The target was a DUF1737 domain-containing protein from an unclassified Microcoleus, possibly just one domain of it. The binding site spanned an N-terminal stretch, an adjoining helix and a strand nearer the C-terminus.

Target sequence: MNFDADRHIEGVPAGIEDVMSCVESILGDTWQKTGFGCLEIESERVKNGKIRVVVKGSTYYRYVITDAEVKKWLSGK

The binder was a 122-residue nanobody, numbered sequentially rather than by an antibody scheme.

Starting sequence: QVQLQESGGGLVQAGGSLRLSCAASGTSGIILVMGWYRQAPGKERELVAGITLAGRTYYADSVKGRFTISRDNAKNTVYLQMNSLKPEDTAVYYCAVLGPDPDNPDYNKEYWGQGTQVTVSS

Backbone model:
């Protein structure tokens, strides 16, 4: 299920950094406007070394990250 | 509903440069990906460049090293710096973004600009 980025904008690869940027954007907006809000993040390991992540604010933002990506992110802290 | 305002197209000599801009408005959610497609007469539309919220980029092989995509997340604006232009770059360039679908908020939707003509002459 490789989405060919050469053909479609939604195939441009997102990563853990995009998950974190999404969280920061939602929280920052909430803090700036009202100071009141709730944010839920769900994740689920799926087959083929992938993790599905859903960032739930007023709308849902969906990501798929990989085990290799997580390992690299943790080792580079 | 997301609205896209494109600018920066035009006529330029081969070897010249242009900078395209596109501002997105009308969304209460996050614009996940911003980018540019192009379509020359008689050809299929192709993705030229894209950039994610965190700044990860994609470029078509035909433009690598000549085009640079960037975005300003505070303004929801994407830019395409086009250098060393060739006649083969002549096309209508469309801004596109991936953002929330107000009719189906569990999903994202592609939104398209009206297009701006880029013409590169010899």
């Amino acid at each position: 299920m490789n989405f060919d980025a050469d053909r479609h904008i939604e195939g441009v690869p997102a990563g853990i950094e995009d998950v974190m940027s999404c969280v920061e954007s939602i929280l920052g907006d909430t803090w700036q406007k009202t100071g009141f809000g709730c944010l839920e993040i769900e994740s689920e390991r799926v087959k083929n070394g992938k993790i599905r992540v859903v960032v739930k604010g007023s709308t849902y933002y969906r990501y798929v990250i990989t085990d290799a990506e997580v390992k690299k992110w943790l080792s580079g802290k | 509903q997301v609205q896209l305002q494109e600018s920066g197209g035009g006529l330029v000599q081969a070897g010249g440069s242009l900078r395209l801009s596109c501002a997105a408005s009308g969304t209460s959610g996050i614009i996940l990906v911003m980018g540019w497609y192009r379509q020359a007469p008689g050809k299929e539309r192709e993705l030229v460049a894209g950039i994610t919220l965190a700044g990860r980029t994609y470029y078509a092989d035909s433009v690598k090293g000549r085009f640079t995509i960037s975005r300003d997340n505070a303004k929801n604006t994407v830019y395409l710096q086009m250098n060393s232009l060739k006649p083969e770059d002549t096309a209508v360039y469309y801004c596109a973004v991936l953002g929330p679908d107000p009719d189906n908020p569990d999903y994202n939707k592609e939104y398209w600009g009206q297009g701006t003509q880029v013409t590169v002459s010899s």

All structures and outcomes here were computed, and none came from an assay. Each design added substitutions to the best binder so far, called the template, and was compared with it.

## Design 1: G50A, L53F

After G50A and L53F in CDR2, the binder was predicted to hold the target far more loosely than the template did. Gly50 had grazed target Val12, while Leu53 had rested on target Ser21 and Cys22. Both substitutions added bulk, but no reliable pose emerged to show whether either caused crowding.

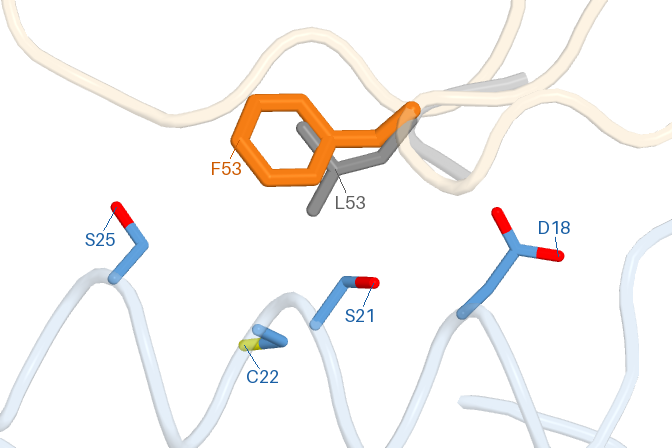
L53F beside target Asp18, Ser21, Cys22 and Ser25, with the old side chain gray, the new one orange and target residues blue. The close-ups each come from a single predicted structure, whose polar contacts are dashed; the text follows the consensus of the predictions, so the two can differ.

## Design 2: I30F, R56T

I30F with R56T came out as a predicted loss. Ile30 in CDR1 had nestled against target Cys22, Ser25, Ile26 and Tyr61, and Arg56 in CDR2 had formed salt bridges with target Glu17 and Glu69. The new pose was uncertain. Phenylalanine may have fitted poorly, and threonine could not replace the positive charge.

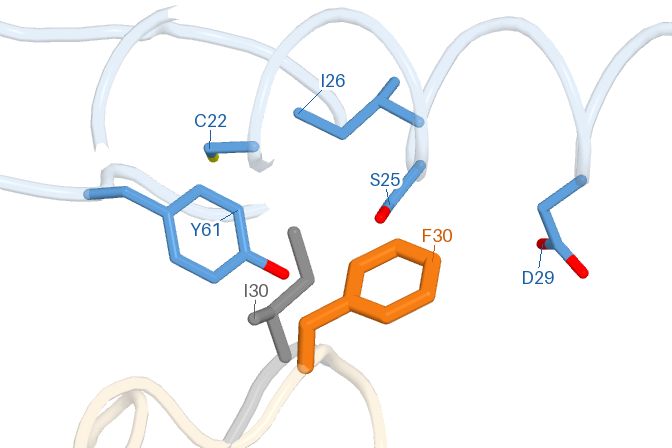
I30F with target Cys22, Ser25, Ile26 and Tyr61.

## Design 3: D106T, E110L

According to the prediction, D106T and E110L in CDR3 made the binder no better or worse at holding the target. Thr106 kept the packing on target Tyr60 and the backbone hydrogen bond to target Arg62. Leu110 still touched target Ile9 and removed a negative charge near target Glu10, with no net benefit. The template stayed.

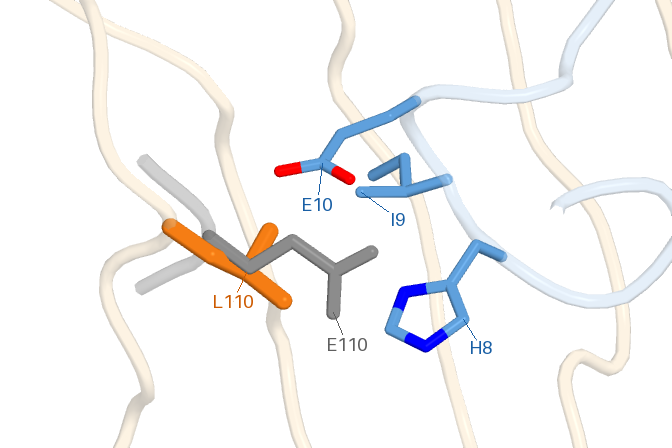
E110L with target His8, Ile9 and Glu10.

## Design 4: L53F, L98M

With L53F and L98M, the modelled grip was about as tight as the template's, and neither was kept. Phe53 retained its backbone hydrogen bond to target Asp18 but traded target Cys22 for Ser25. Met98 in CDR3 lay against target Glu10, as leucine had. Since Phe53 was tolerated here, G50A became the likelier culprit in the first design.

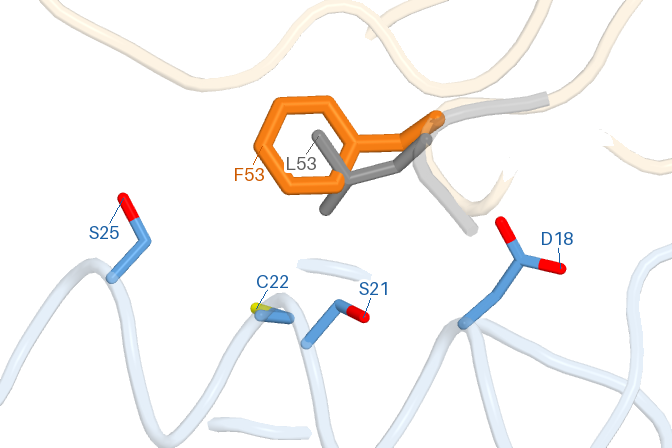
L53F with target Asp18, Ser21, Cys22 and Ser25.

## Design 5: I30L, L98M, P105A, D106L

The computed verdict on I30L, L98M, P105A and D106L was a loss. No dependable pose was found. Leucine branches differently from isoleucine and may have fitted less well between the target's helix and Tyr61. Replacing Pro105, which had only brushed target Thr59 and Tyr60, could also have loosened CDR3.

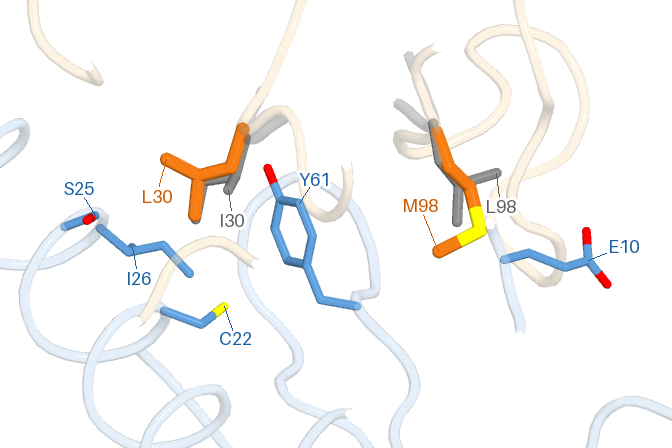
I30L and L98M with target Glu10, Cys22, Ser25, Ile26 and Tyr61.

## Design 6: G29F, Y58D

G29F and Y58D were predicted to make the binder better at holding the target. In CDR1, Phe29 laid a ring against target Tyr61, which glycine had hardly reached. In CDR2, Asp58 kept tyrosine's contact with target Val12 but left target Asp6. Binder Pro105 also gained a backbone hydrogen bond to target Arg62. Either substitution could have been responsible, and both entered the template.

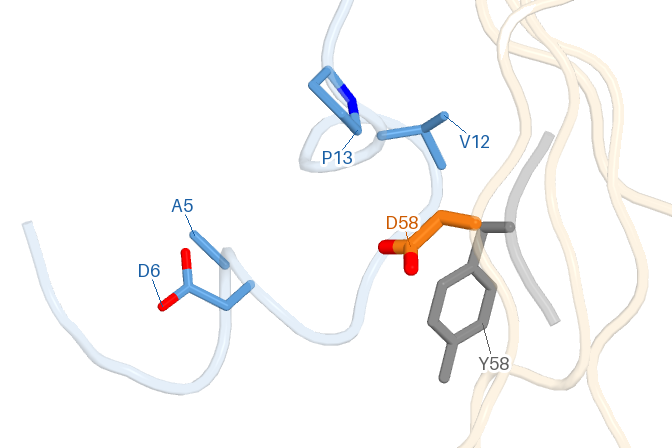
Y58D with target Ala5, Asp6, Val12 and Pro13.

## Design 7: G50R, P105A

After G50R and P105A, the expected hold was far looser than the template's. The model could not place the binder with confidence. Arginine probably needed more room than Gly50 had beside target Val12, while alanine may have relaxed the backbone that Pro105 had presented to target Arg62.

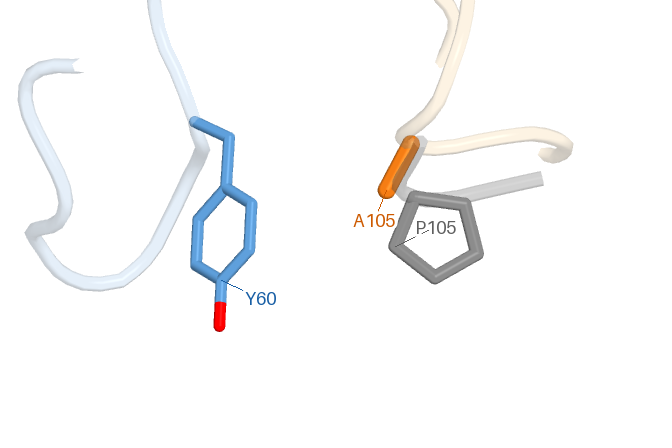
P105A beside target Tyr60.

## Design 8: F29M, R56L, A96S, L98I

F29M, R56L, A96S and L98I together registered a predicted loss. Leu56 gave up the salt bridges to target Glu17 and Glu69 and touched target Met1 instead. The pose shifted: Met29 moved to target Thr59, Ile98 left target Ile9 and Glu10, and Ser96 made no lasting contact. Binder Tyr37 also lost its hydrogen bond to the target's Ile9 backbone. The missing charge was a plausible cause, though not an isolated one.

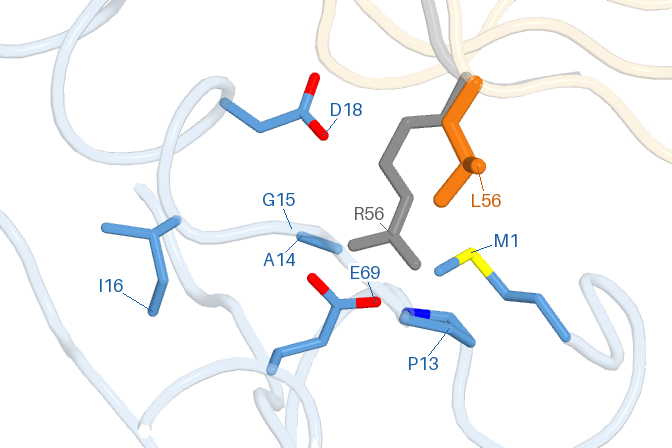
R56L with target Met1, Pro13, Ala14, Gly15 and Glu69.

## Design 9: L32P, L53V, D58S, P105L

In the prediction, L32P, L53V, D58S and P105L left the binder worse at holding the target. Leu32 had packed against target Tyr61 and Tyr63, and proline may have distorted CDR1. Valine shortened the side chain facing target Ser21 and Cys22. Without a trustworthy pose, these effects could not be separated from those of replacing Asp58 and Pro105.

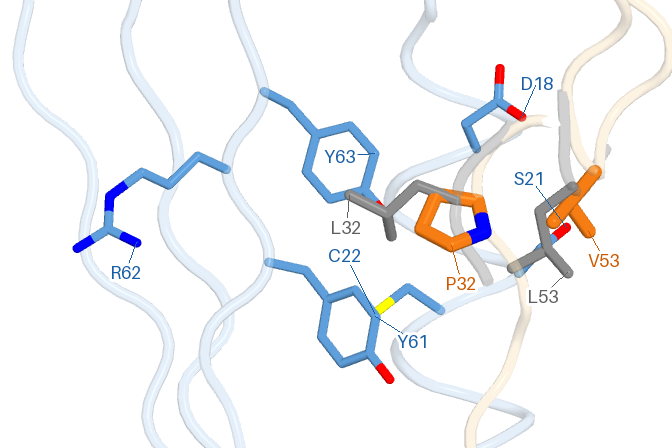
L53V and L32P with target Asp18, Ser21, Cys22, Tyr61 and Tyr63.

## Design 10: F29G, I30V, G50V, T52A

With F29G, I30V, G50V and T52A, the binder was modelled as holding on far more loosely. The CDR1 substitutions trimmed side chains that had met target Tyr61, and Ala52 lacked the hydroxyl with which threonine had bonded to target Asp18. Position 50 was also enlarged again. No convincing pose remained to apportion the blame.

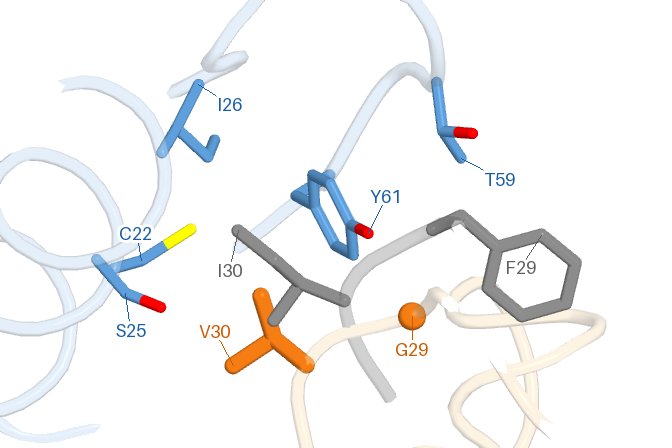
I30V and F29G with target Cys22, Ser25, Ile26, Thr59 and Tyr61.

## Design 11: L32I, D106Y

For L32I and D106Y, the predicted verdict was a gain. Ile32 stayed on target Tyr61 but let go of Tyr63. Tyr106 exchanged aspartate's salt bridge and backbone hydrogen bond with target Arg62 for packing on target Tyr60, and binder Asn108 picked up a hydrogen bond to that arginine. Aromatic packing may have outweighed the lost charge pair, although Ile32 could have contributed. This became the template.

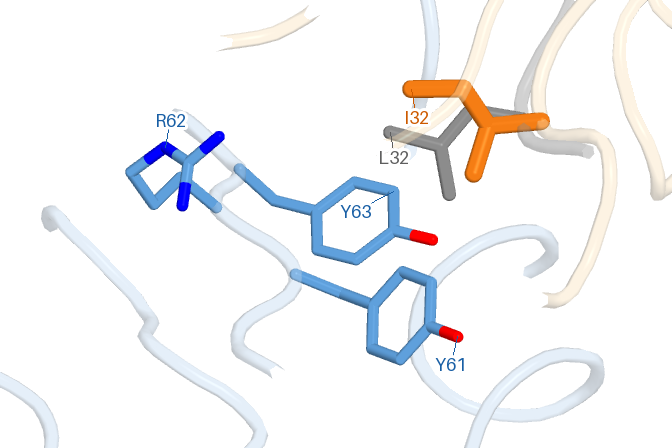
L32I with target Tyr61, Arg62 and Tyr63.

## Design 12: V33I, G50L, L53F, Y106H

By the prediction, V33I, G50L, L53F and Y106H made the binder far worse at holding the target. The pose moved, with Ile33 leaving target Ile9 and both Ile33 and Leu50 meeting target Met1. Phe53 again swapped target Cys22 for Ser25, His106 lost target Tyr60, and binder Tyr37 lost target His8 and Ile9. Extra bulk near target Val12 may have displaced the N-terminal stretch.

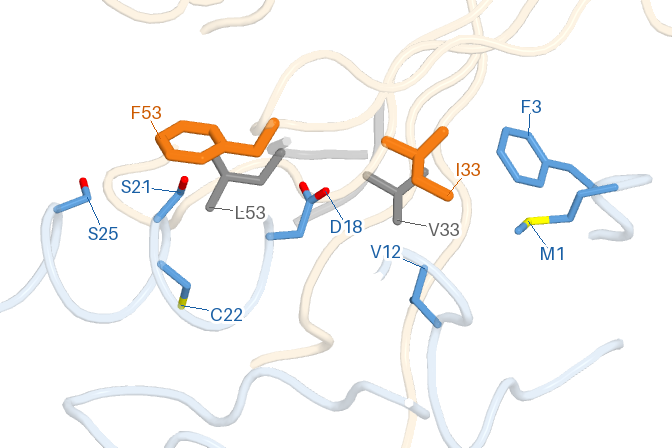
L53F and V33I with target Met1, Val12, Asp18, Ser21, Cys22 and Ser25.

## Design 13: A54I, D58E

After A54I and D58E in CDR2, the computed hold was far weaker than the template's. Ile54 still touched target Glu17 and Asp18, and Glu58 preserved the salt bridge to target Arg7 that Asp58 had by then formed. Those contacts did not explain the drop. Nearby, binder Leu53 lost target Cys22 and binder Arg56 lost its packing on target Ala14, suggesting that larger side chains had nudged the loop.

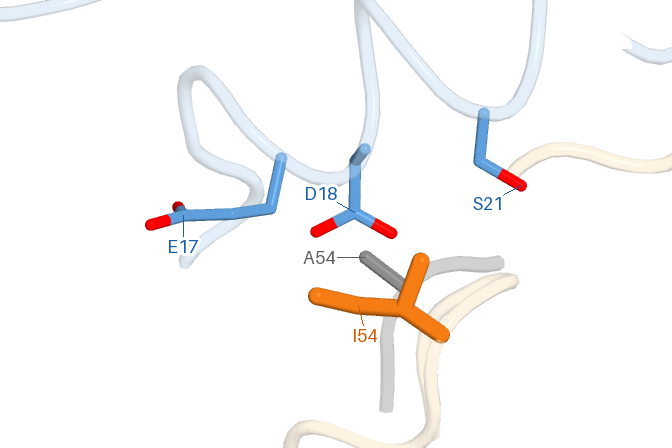
A54I with target Glu17, Asp18 and Ser21.

## Design 14: A54S, G99L, Y107E, K109Y

A54S, G99L, Y107E and K109Y returned a predicted gain. Ser54 kept alanine's contacts and added a hydrogen bond to target Asp18, a natural partner for a small hydroxyl. In CDR3, Glu107 made a backbone hydrogen bond to target Arg62, which tyrosine had scarcely touched. Leu99 and Tyr109 had no persistent target contacts, so any effect from them was presumably indirect. All four were carried forward, with the credit unresolved.

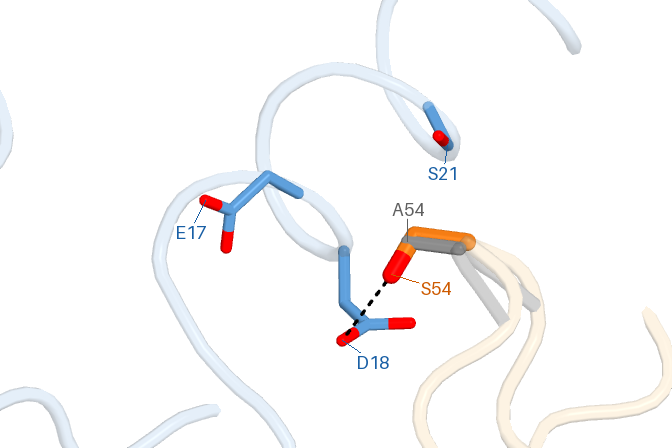
A54S with target Glu17, Asp18 and Ser21.

## Design 15: F29Q, L98F

F29Q and L98F were calculated to make the binder much worse at holding the target. Gln29 touched target Thr59 and Phe98 touched target Ile9 and Glu10, just as their predecessors had. Hydrogen bonds vanished between binder Leu47 and target Arg7, and between binder Asn108 and target Glu10. The ring at 98 may have crowded this region, but the contacts only partly explained so large a fall.

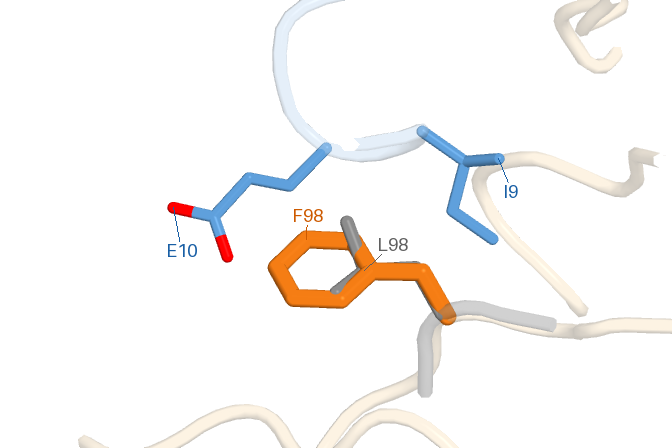
L98F with target Ile9 and Glu10.

## Design 16: T52I, Y106F

With T52I and Y106F, the predicted grip was far looser, and no credible pose appeared. Each substitution removed a hydroxyl. Thr52 had hydrogen-bonded to target Asp18 through its side chain, whereas Tyr106 had packed on target Tyr60 and bonded to target Arg62 through its backbone. Phenylalanine could in principle do both, making T52I the stronger suspect.

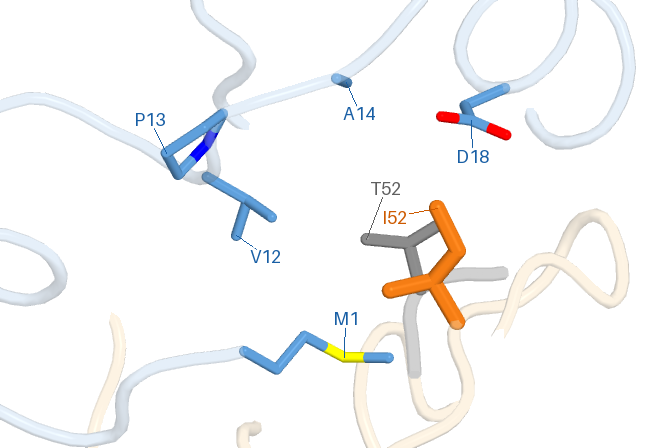
T52I with target Val12, Pro13, Ala14 and Asp18.

## Design 17: G35N, Y59F

The modelled result of G35N and Y59F was a large loss. Asn35 in CDR1, like glycine, only skimmed target Ile9, and Phe59 in CDR2 lost a faint contact with target Arg7. The pose shifted, separating binder Val33 from target Val12 and binder Tyr37 from target His8 and Ile9. Asparagine may have filled space the target needed.

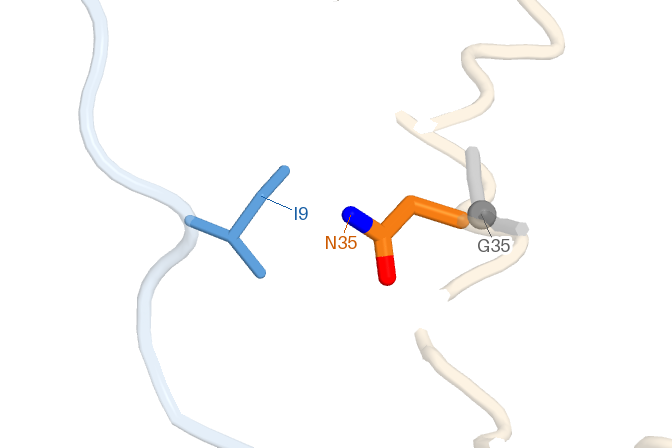
G35N beside target Ile9.

## What the predictions favored

Design 14 was the best overall, with a confidently modelled interface and far better predicted binding than the start. It carried G29F, L32I, A54S, Y58D, G99L, D106Y, Y107E and K109Y.

Final sequence: QVQLQESGGGLVQAGGSLRLSCAASGTSFIIIVMGWYRQAPGKERELVAGITLSGRTDYADSVKGRFTISRDNAKNTVYLQMNSLKPEDTAVYYCAVLLPDPDNPYENYEYWGQGTQVTVSS

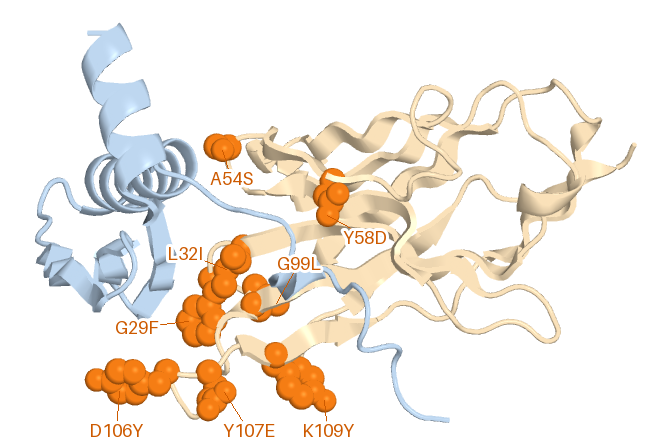
The final complex, with the target pale blue, the binder pale orange and side chains that differ from the start as orange spheres.

Substitutions always came in groups, so these preferences were inferred. Around target Arg7 to Val12, the predictions favored a nonpolar surface of binder Val33, Leu47 and Leu98, with framework Tyr37 bonding to the target backbone and Asp58 pairing with target Arg7. They also favored leaving room: every design that enlarged binder Gly35 or Gly50 fared far worse.

Along the target's helix, they favored small hydroxyl side chains at binder positions 52 and 54 for target Asp18, and arginine at 56 for target Glu17 and Glu69. Binder Ile30 and Leu53 supplied hydrophobic packing near target Cys22. At the target's strand, they favored aromatic binder residues at 29 and 106, proline at 105, and a CDR3 backbone positioned to bond with target Arg62.

The changes to avoid, on these predictions, were filling those glycine positions, replacing Ile30 or Pro105, removing the Thr52 hydroxyl or Arg56 charge, and placing a bulky hydrophobic residue at binder position 54.